# Designing an antibody Fv against a Halopiger halobacterial output domain-containing protein

Target sequence: MSYTHIESENDDIIDHTFDSKTPPSIGVIHVICALENINPMDFPDEVGFRLHDHIDPKALDSIVAHDTAGPIEVHFDIEDYHVSVTESNRIRVVPPGSG

Starting heavy (HC) and light (LC) chains, each numbered sequentially: VH: EVQLVESGGGLVQPGGSLRLSCAASGYYSSNNFSHWVRQAPGKGLEWVARVNTYNGRGSYNQKFKGRFTLSVDNSKNTAYLQMNSLRAEDTAVYYCARTILAWWGQGTLVTVSS VL: DIQMTQSPSSLSASVGDRVTITCRSSQSVLRLGDLYLLHWYQQKPGKAPKLLIYTSSQLQSGVPSRFSGSGSGTDFTLTISSLQPEDFATYFCSQSNFDTDTFGQGTKVEIK

Folding the sequences together gives this model.
């Protein structure tokens, strides 16, 4: 069940691949802001937390940018959102209540 | 999982006031915009306003600013739409909604008539 | 103020038809990265609207894959690849930005 939906099924998650120039940490912020109608420049004031409170943005960007022999997928939670990021800069966010 | 319940609709005379409530419950109730959207009989959807439930800041359709005021009471997970100086053209079903208008209540009817 | 204009205002179609509804914005829809804040809703009489597609092309949970969305800038399209009996409804687009949301005037999809 959950593994199938992680592969970006139509029903339960946002699934967007950003170009390689977009840091994954910025992509994650943009997806959440799109879901919540938030200006990214005001993110902490609008939601009351920072991305850094949940994952180190530079560490995330470095892990995804790291050249490896196999695929990389990072999973973490931001408040009630479940987030995954791949080495191809594919960002999936499961909004609260979608499951 | 989010459930929204509107209340406070009813019949009011022109020039009168009414306060609508949107009580939210469920998993995702603490950090979204709460929206109000209305629909006059036989007409399309019209966005009225939204309020950020975290910080209480609101944004309004310019058409309603000055007559309609939003507020929140986070201890009750409730957003309010205060409507003043009501006119016949404000007659509509008023829906509350959340998260890119993904969750909607059933609506509450406001009728403005002498 | 951003205005959203849908085309057509109404249409008649048969079950199995491909239906295309367009939404045009008076100015470019807000884009966060590659995500356009343009959404599509379905409404049946006496019911609240139901979100179908968000950010131009993402299907909401529980929405059949016969629905799809596309577009960029000012021009966006909702497509129903094979119309089903339950798809006869009124469809609305909306844009969101940091200040306001705006709905299109609606497109009524009727049987026949």
């Amino acid at each position: 069940m959950s593994y199938t939906h992680i592969e970006s099924e139509n029903d339960d998650i946002i699934d967007h691949t950003f170009d390689s120039k977009t840091p994954p940490s910025i992509g994650v912020i943009h997806v959440i802001c799109a879901l919540e109608n938030i200006n990214p420049m005001d993110f902490p004031d609008e939601v009351g937390f920072r991305l850094h409170d949940h994952i180190d943005p530079k560490a995330l960007d470095s892990i995804v940018a790291h050249d490896t022999a196999g695929p990389i997928e990072v999973h973490f939670d931001i408040e009630d959102y479940h987030v995954s990021v791949t080495e191809s800069n594919r960002i999936r966010v499961v909004p609260p209540g979608s499951g | 999982e989010v459930q929204l319940v509107e209340s406070g609709g009813g019949l009011v005379q022109p020039g009168g006031s009414l306060r609508l409530s949107c009580a939210a419950s469920g998993y995702y109730s603490s950090n979204n915009f709460s929206h109000w959207v209305r629909q006059a009989p036989g007409k399309g959807l019209e966005w009225v306003a939204r309020v950020n439930t975290y910080n209480g800041r609101g944004s309004y359709n310019q058409k309603f600013k000055g007559r309609f005021t939003l507020s929140v009471d986070n201890s009750k997970n409730t957003a309010y739409l205060q409507m003043n100086s009501l006119r016949a053209e404000d007659t509509a079903v008023y829906y509350c909604a959340r998260t890119i208008l993904a969750w909607w209540g059933q609506g509450t009817l406001v009728t403005v008539s002498s | 103020d951003i205005q959203m204009t849908q085309s057509p205002s109404s249409l008649s179609a048969s079950v199995g038809d491909r239906v295309t509804i367009t939404c045009r914005s008076s100015q470019s829809v807000l884009r966060l990265g590659d995500l356009y804040l343009l959404h599509w809703y379905q409404q049946k009489p006496g019911k609240a609207p139901k979100l179908l597609i968000y950010t131009s092309s993402q299907l909401q949970s529980g929405v059949p894959s016969r629905f799809s969305g596309s577009g960029s800038g000012t021009d966006f399209t909702l497509t129903i690849s094979s119309l089903q009996p339950e798809d006869f409804a009124t469809y609305f687009c909306s844009q969101s930005n940091f200040d306001t949301d705006t709905f299109g005037q609606g497109t009524k999809v009727e049987i026949k």

All binding outcomes here are predictions from modeled complexes, and neither they nor the structures have been measured.

## Mutant 1

Problem: HC Tyr28 hydrogen-bonds to target Tyr81 and packs against it and Pro96. HC Asn55 hydrogen-bonds to the target's Asp45 backbone. Do HC Tyr28→Lys and Asn55→Ala improve predicted binding?

Solution: No, they are roughly neutral, so the starting design remains the current lead. Lys28 rests on target Asp80 and bonds to it through its backbone, perhaps offsetting the losses. Ala55 only grazes Asp45.

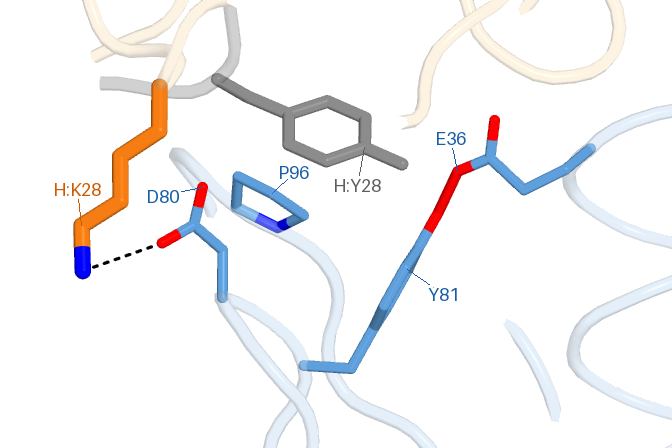
HC Tyr28→Lys (old side chain gray, new orange), with target Asp80, Tyr81 and Pro96 in blue. These views use one predicted model apiece and draw its polar contacts as dashes; some don't hold up in repeat predictions, and the text doesn't count them.

## Mutant 2

Problem: HC Asn32, in CDR-H1, just brushes target Glu36. Does HC Asn32→Trp confer improved recognition?

Solution: Yes, predicted recognition improves, and this becomes the current lead. Trp32 packs against target Ile32, Glu36, Ile38, Val47, Phe49, Glu79 and Tyr81. Its broad ring probably fills a largely hydrophobic site that asparagine cannot, outweighing HC Tyr28's lost packing on Tyr81.

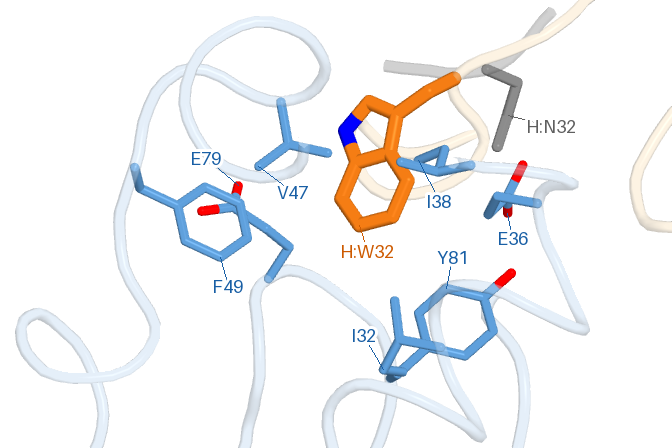
HC Asn32→Trp with target Ile32, Ile38, Val47, Phe49 and Tyr81.

## Mutant 3

Problem: HC Ser29 hydrogen-bonds to target Glu79 and Asp80. LC Phe98, in CDR-L3, covers target Ile38, Asn39 and Pro40, and its backbone bonds to Asn37. What is the outcome of HC Ser29→Thr with LC Phe98→Val?

Solution: A large reduction in predicted binding; both are discarded. Thr29 loses the hydrogen bonds, and Val98 reaches only Asn39, probably being too small to cover the loop. Either loss could be responsible.

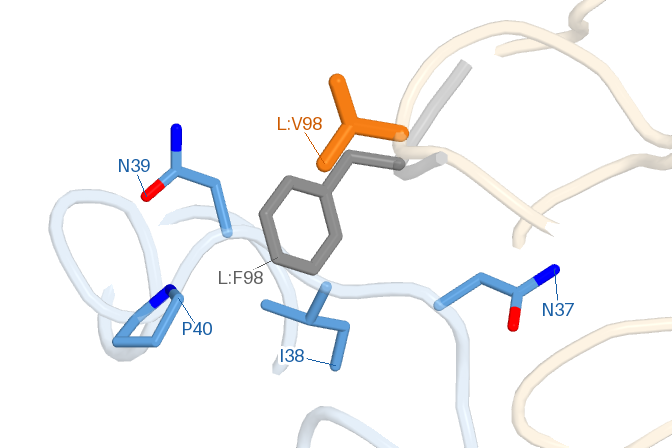
LC Phe98→Val with target Asn37, Ile38, Asn39 and Pro40.

## Mutant 4

Problem: HC Tyr54 lies against target Val47 and Gly48, and LC Leu32 against target His30, Cys33, Ala34 and Pro40. Do HC Tyr54→Phe and LC Leu32→Gly sacrifice binding strength?

Solution: Yes, predicted strength falls, and the current lead stands. Phe54 keeps its contacts, but Gly32 only skims His30, and HC Trp32 loses target Ile32. Removing leucine's hydrophobic bulk from the helix is the likelier cause.

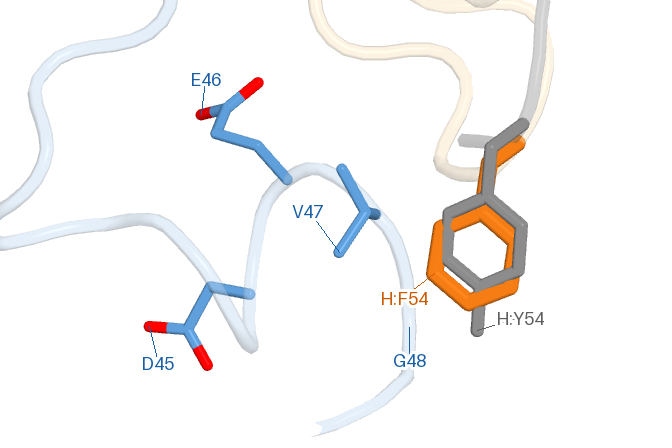
HC Tyr54→Phe with target Val47 and Gly48.

## Mutant 5

Problem: HC Tyr28 now only grazes target Asp80, while LC Leu35 nestles against target His16, Phe18 and Val31. Do HC Tyr28→Phe and LC Leu35→Arg improve binding?

Solution: No, predicted binding is far worse, and neither is kept. The complex cannot be modeled reliably. Forcing a charge into a hydrophobic patch is a plausible cause, though the changes are not separated.

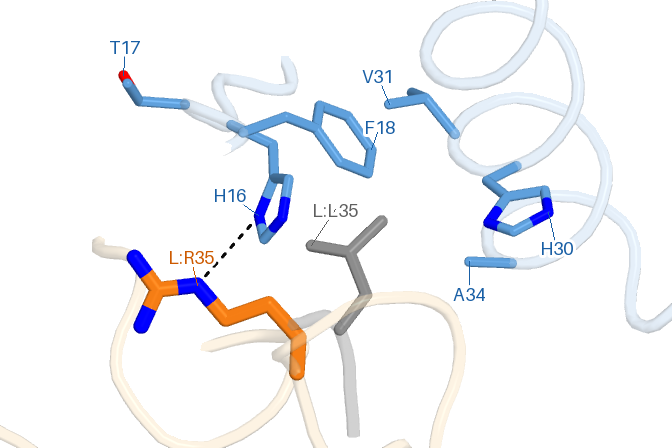
LC Leu35→Arg with target His16, Phe18 and Val31.

## Mutant 6

Problem: HC Asn31, in CDR-H1, has no stable target contact. Does HC Asn31→Glu confer improved recognition?

Solution: No, predicted recognition worsens, so Asn31 stays. Glu31 also finds no partner, so contacts do not explain the result. Repulsion from this acidic target is one possibility.

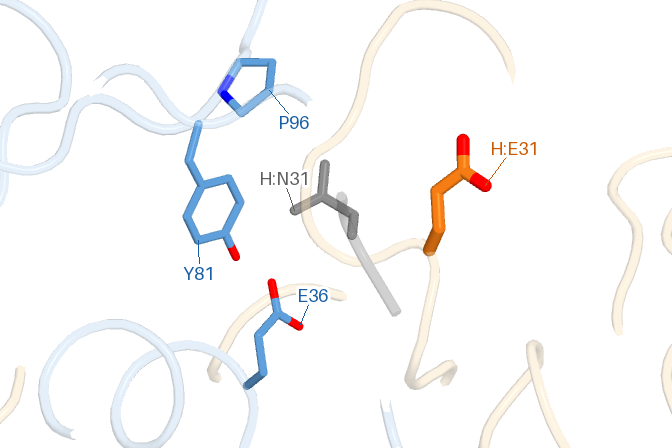
HC Asn31→Glu with target Glu36, Tyr81 and Pro96.

## Mutant 7

Problem: HC Phe33 packs against target Glu36 and Ile38. LC Gly33 makes a backbone hydrogen bond to target His30. What is the outcome of HC Phe33→Tyr with LC Gly33→Leu?

Solution: A predicted improvement, and both join the current lead. Tyr33 keeps Ile38 and hydrogen-bonds to target Glu46, presumably through its new hydroxyl. Leu33 packs on target Phe18 and His30, taking over contacts from LC Leu35 and Leu32. HC Asn31 also gains a bond to the target's Val47 backbone. Either change may supply the benefit.

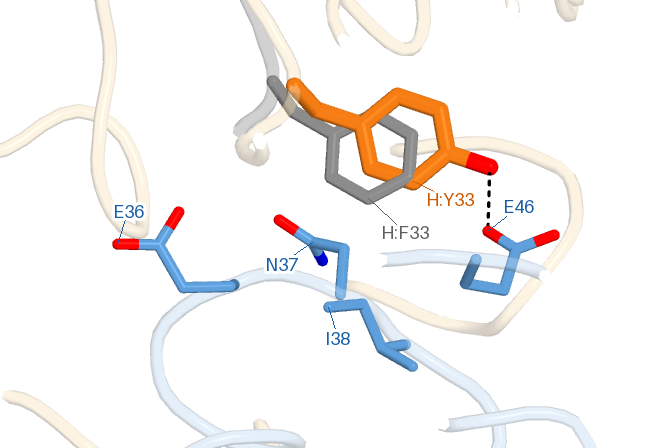
HC Phe33→Tyr with target Glu36, Ile38 and Glu46.

## Mutant 8

Problem: HC Tyr28 brushes target Asp80, to which HC Ser29 hydrogen-bonds through both backbone and side chain. Do HC Tyr28→Met and Ser29→Asp sacrifice binding strength?

Solution: Yes, predicted strength drops sharply, and both are rejected. No dependable binding arrangement emerges. Asp29 would put a carboxylate near target Glu79 and Asp80, suggesting repulsion, although Met28 may contribute.

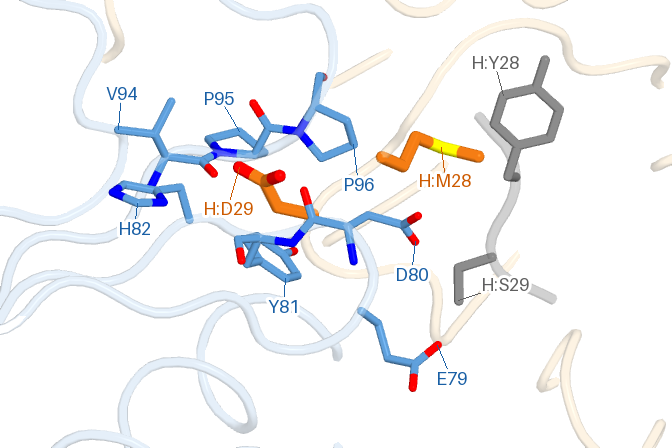
HC Tyr28→Met and Ser29→Asp, overlaid on the earlier design's pose, with target Glu79, Asp80 and Tyr81.

## Mutant 9

Problem: LC Leu37, in CDR-L1, sits against Ala34 on a target helix. Does LC Leu37→Val improve binding?

Solution: No, predicted binding is worse, so Leu37 stays. Val37 still touches Ala34, but HC Trp32 loses a hydrogen bond to target Asp80 and HC Trp103 loses target Pro95. The shorter side chain may alter how the whole Fv sits.

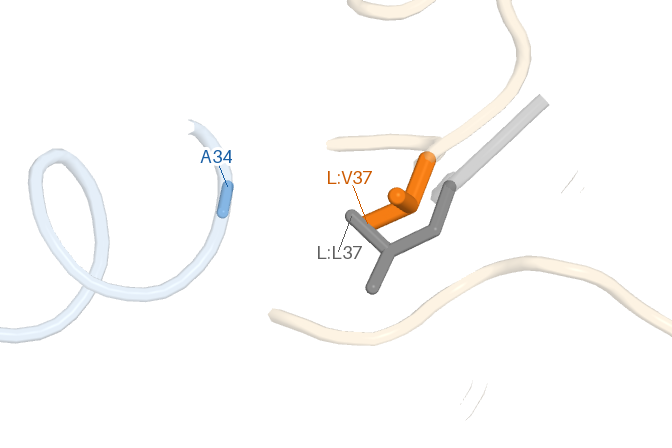
LC Leu37→Val with target Ala34.

## Mutant 10

Problem: HC Tyr28 makes only glancing contact with target Asp80. Framework residue LC Tyr54 packs on target Ile13, Ile14 and Leu35 and hydrogen-bonds to the isoleucines' backbone. Do HC Tyr28→Asn and LC Tyr54→Leu confer improved recognition?

Solution: Yes, predicted recognition improves, making this the current lead. Leu54 keeps the packing without the hydrogen bonds, and Asn28's backbone bonds to Asp80. HC Asn31 gains target Phe49 and Glu79, and HC Thr99 bonds to target Tyr81. The heavy-chain loops may settle more snugly, but neither change can be credited alone.

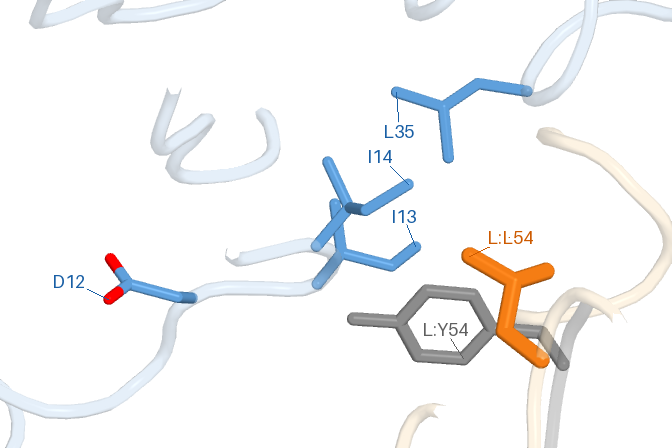
LC Tyr54→Leu with target Ile13, Ile14 and Leu35.

## Mutant 11

Problem: LC Ser61 hydrogen-bonds to the target's Asn10 backbone, and LC Ser96 touches target Asn37. What is the outcome of LC Ser61→Glu with Ser96→Thr?

Solution: No meaningful shift in predicted binding; the current lead is unchanged. Thr96 keeps Asn37. Glu61 loses the bond and approaches the like charges of target Glu9 and Asp11, perhaps tolerated because water screens this edge of the interface.

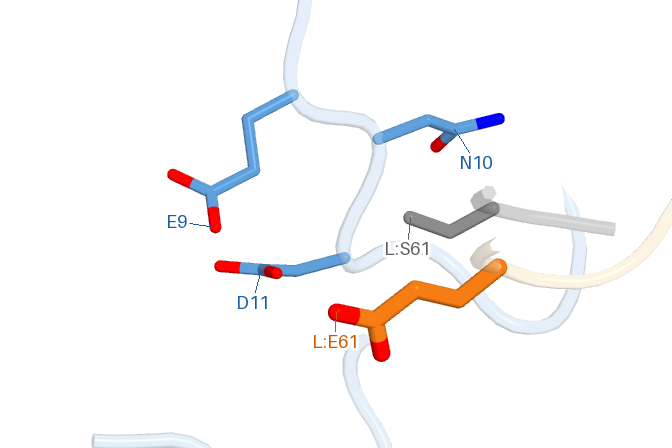
LC Ser61→Glu with target Glu9, Asn10 and Asp11.

## Mutant 12

Problem: HC Asn28's backbone bonds to target Asp80, and HC Arg50, in CDR-H2, bonds to the target's Asn37 backbone. Do HC Asn28→His and Arg50→Glu sacrifice binding strength?

Solution: Yes, the predicted loss is large, and neither is adopted. The model finds no convincing placement. Glu50 cannot donate arginine's hydrogen bond and reverses the charge near target Glu36, a likely problem, though His28 is not ruled out.

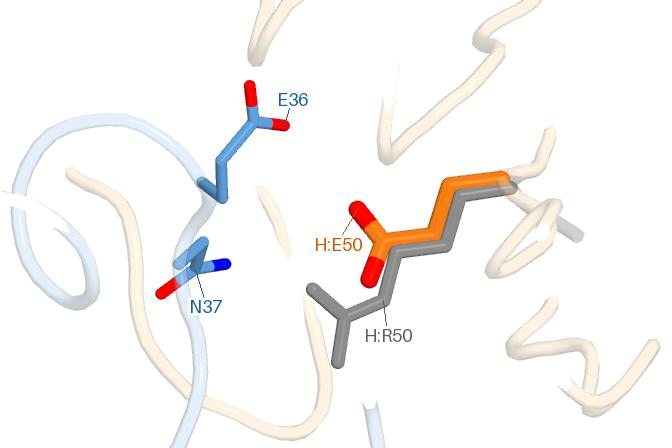
HC Arg50→Glu, overlaid on the earlier design's pose, with target Glu36 and Asn37.

## Mutant 13

Problem: HC Arg50 bonds to the target's Asn37 backbone, while HC Arg57 forms a salt bridge with target Glu46. Do HC Arg50→Ser and Arg57→Tyr improve binding?

Solution: No, predicted binding is much worse, so both arginines stay. The binding geometry becomes uncertain. Together with mutant 12, this suggests that the acidic surface favors long, positive side chains here, although Arg50 is never changed alone.

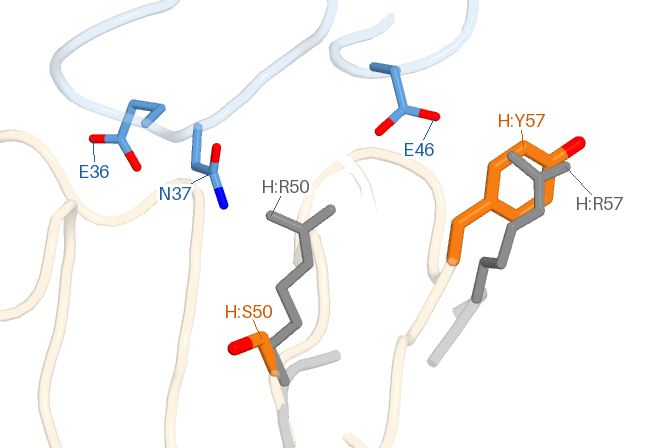
HC Arg50→Ser and Arg57→Tyr, overlaid on the earlier design's pose, with target Glu36, Asn37 and Glu46.

## Mutant 14

Problem: HC Tyr54 rests on target Val47 and Gly48, and HC Asn55 bonds to the target's Asp45 backbone. Do HC Tyr54→Arg and Asn55→Tyr confer improved recognition?

Solution: No, predicted recognition is about the same, and the current lead holds. Arg54 packs on Val47 and bonds to its backbone, while Tyr55 lies against target Glu46. HC Asn28 loses its Asp80 bond, and HC Asn31 trades Phe49 packing and its Val47 bond for a bond to target Glu79. Gains and losses appear to cancel.

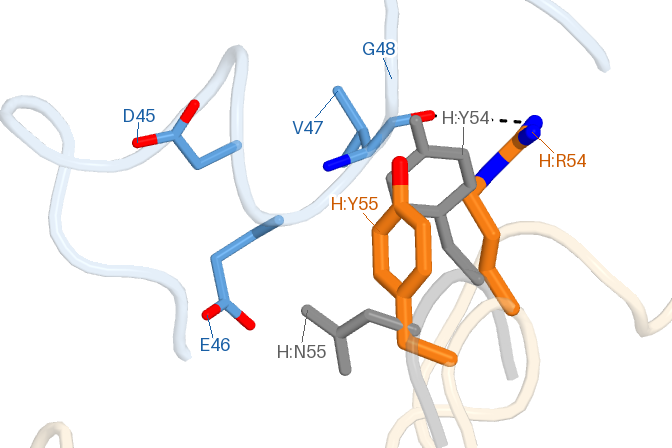
HC Tyr54→Arg and Asn55→Tyr with target Asp45, Glu46, Val47 and Gly48.

## Mutant 15

Problem: HC Tyr27 packs on target Pro96. LC Asp34 bonds to target His16 and touches it and Phe18. What is the outcome of HC Tyr27→Leu with LC Asp34→Gly?

Solution: Little difference in predicted binding, so neither is carried forward. Leu27 still covers Pro96, while Gly34 makes no lasting contact. Asp34's interactions may therefore be dispensable.

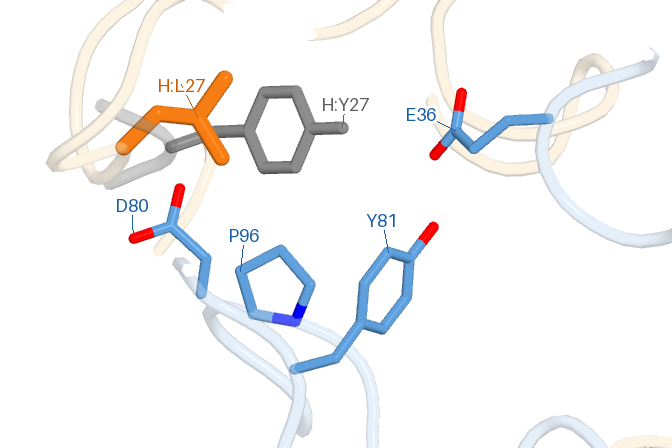
HC Tyr27→Leu with target Asp80, Tyr81 and Pro96.

## The resulting design

Mutant 10 is the best overall and is predicted to bind far better than the starting design. It carries HC Tyr28→Asn, Asn32→Trp and Phe33→Tyr, plus LC Gly33→Leu and Tyr54→Leu.

Final sequence: VH: EVQLVESGGGLVQPGGSLRLSCAASGYNSSNWYSHWVRQAPGKGLEWVARVNTYNGRGSYNQKFKGRFTLSVDNSKNTAYLQMNSLRAEDTAVYYCARTILAWWGQGTLVTVSS VL: DIQMTQSPSSLSASVGDRVTITCRSSQSVLRLLDLYLLHWYQQKPGKAPKLLILTSSQLQSGVPSRFSGSGSGTDFTLTISSLQPEDFATYFCSQSNFDTDTFGQGTKVEIK

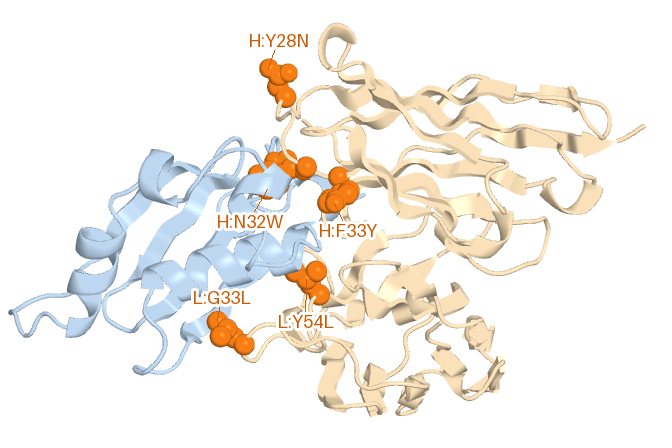
The final complex, with the target pale blue, the binder pale orange and side chains that differ from the start as orange spheres.

## What this target wants from a binder

The predictions favor a large aromatic at HC 32, against target Ile32, Ile38, Val47, Phe49 and Tyr81. Tryptophan there is the only gain traced to a single change. They also favor leucines at LC 32, 33, 35, 37 and 54 along the target's hydrophobic helix and strand surfaces, and LC Phe98 over its Ile38–Pro40 loop.

Among polar contacts, they favor HC Tyr33 and Arg57 facing target Glu46, HC Arg50 at the Asn37 backbone, and HC Asn28 and Ser29 beside Asp80. Most of these preferences rest on paired changes. HC 27, 54 and 55 and LC 34, 61 and 96 appear more tolerant.

The predictions argue against shrinking LC 32, 37 or 98, putting a charge at LC 35, removing the CDR-H2 arginines, or placing acidic side chains at HC 29, 31 or 50.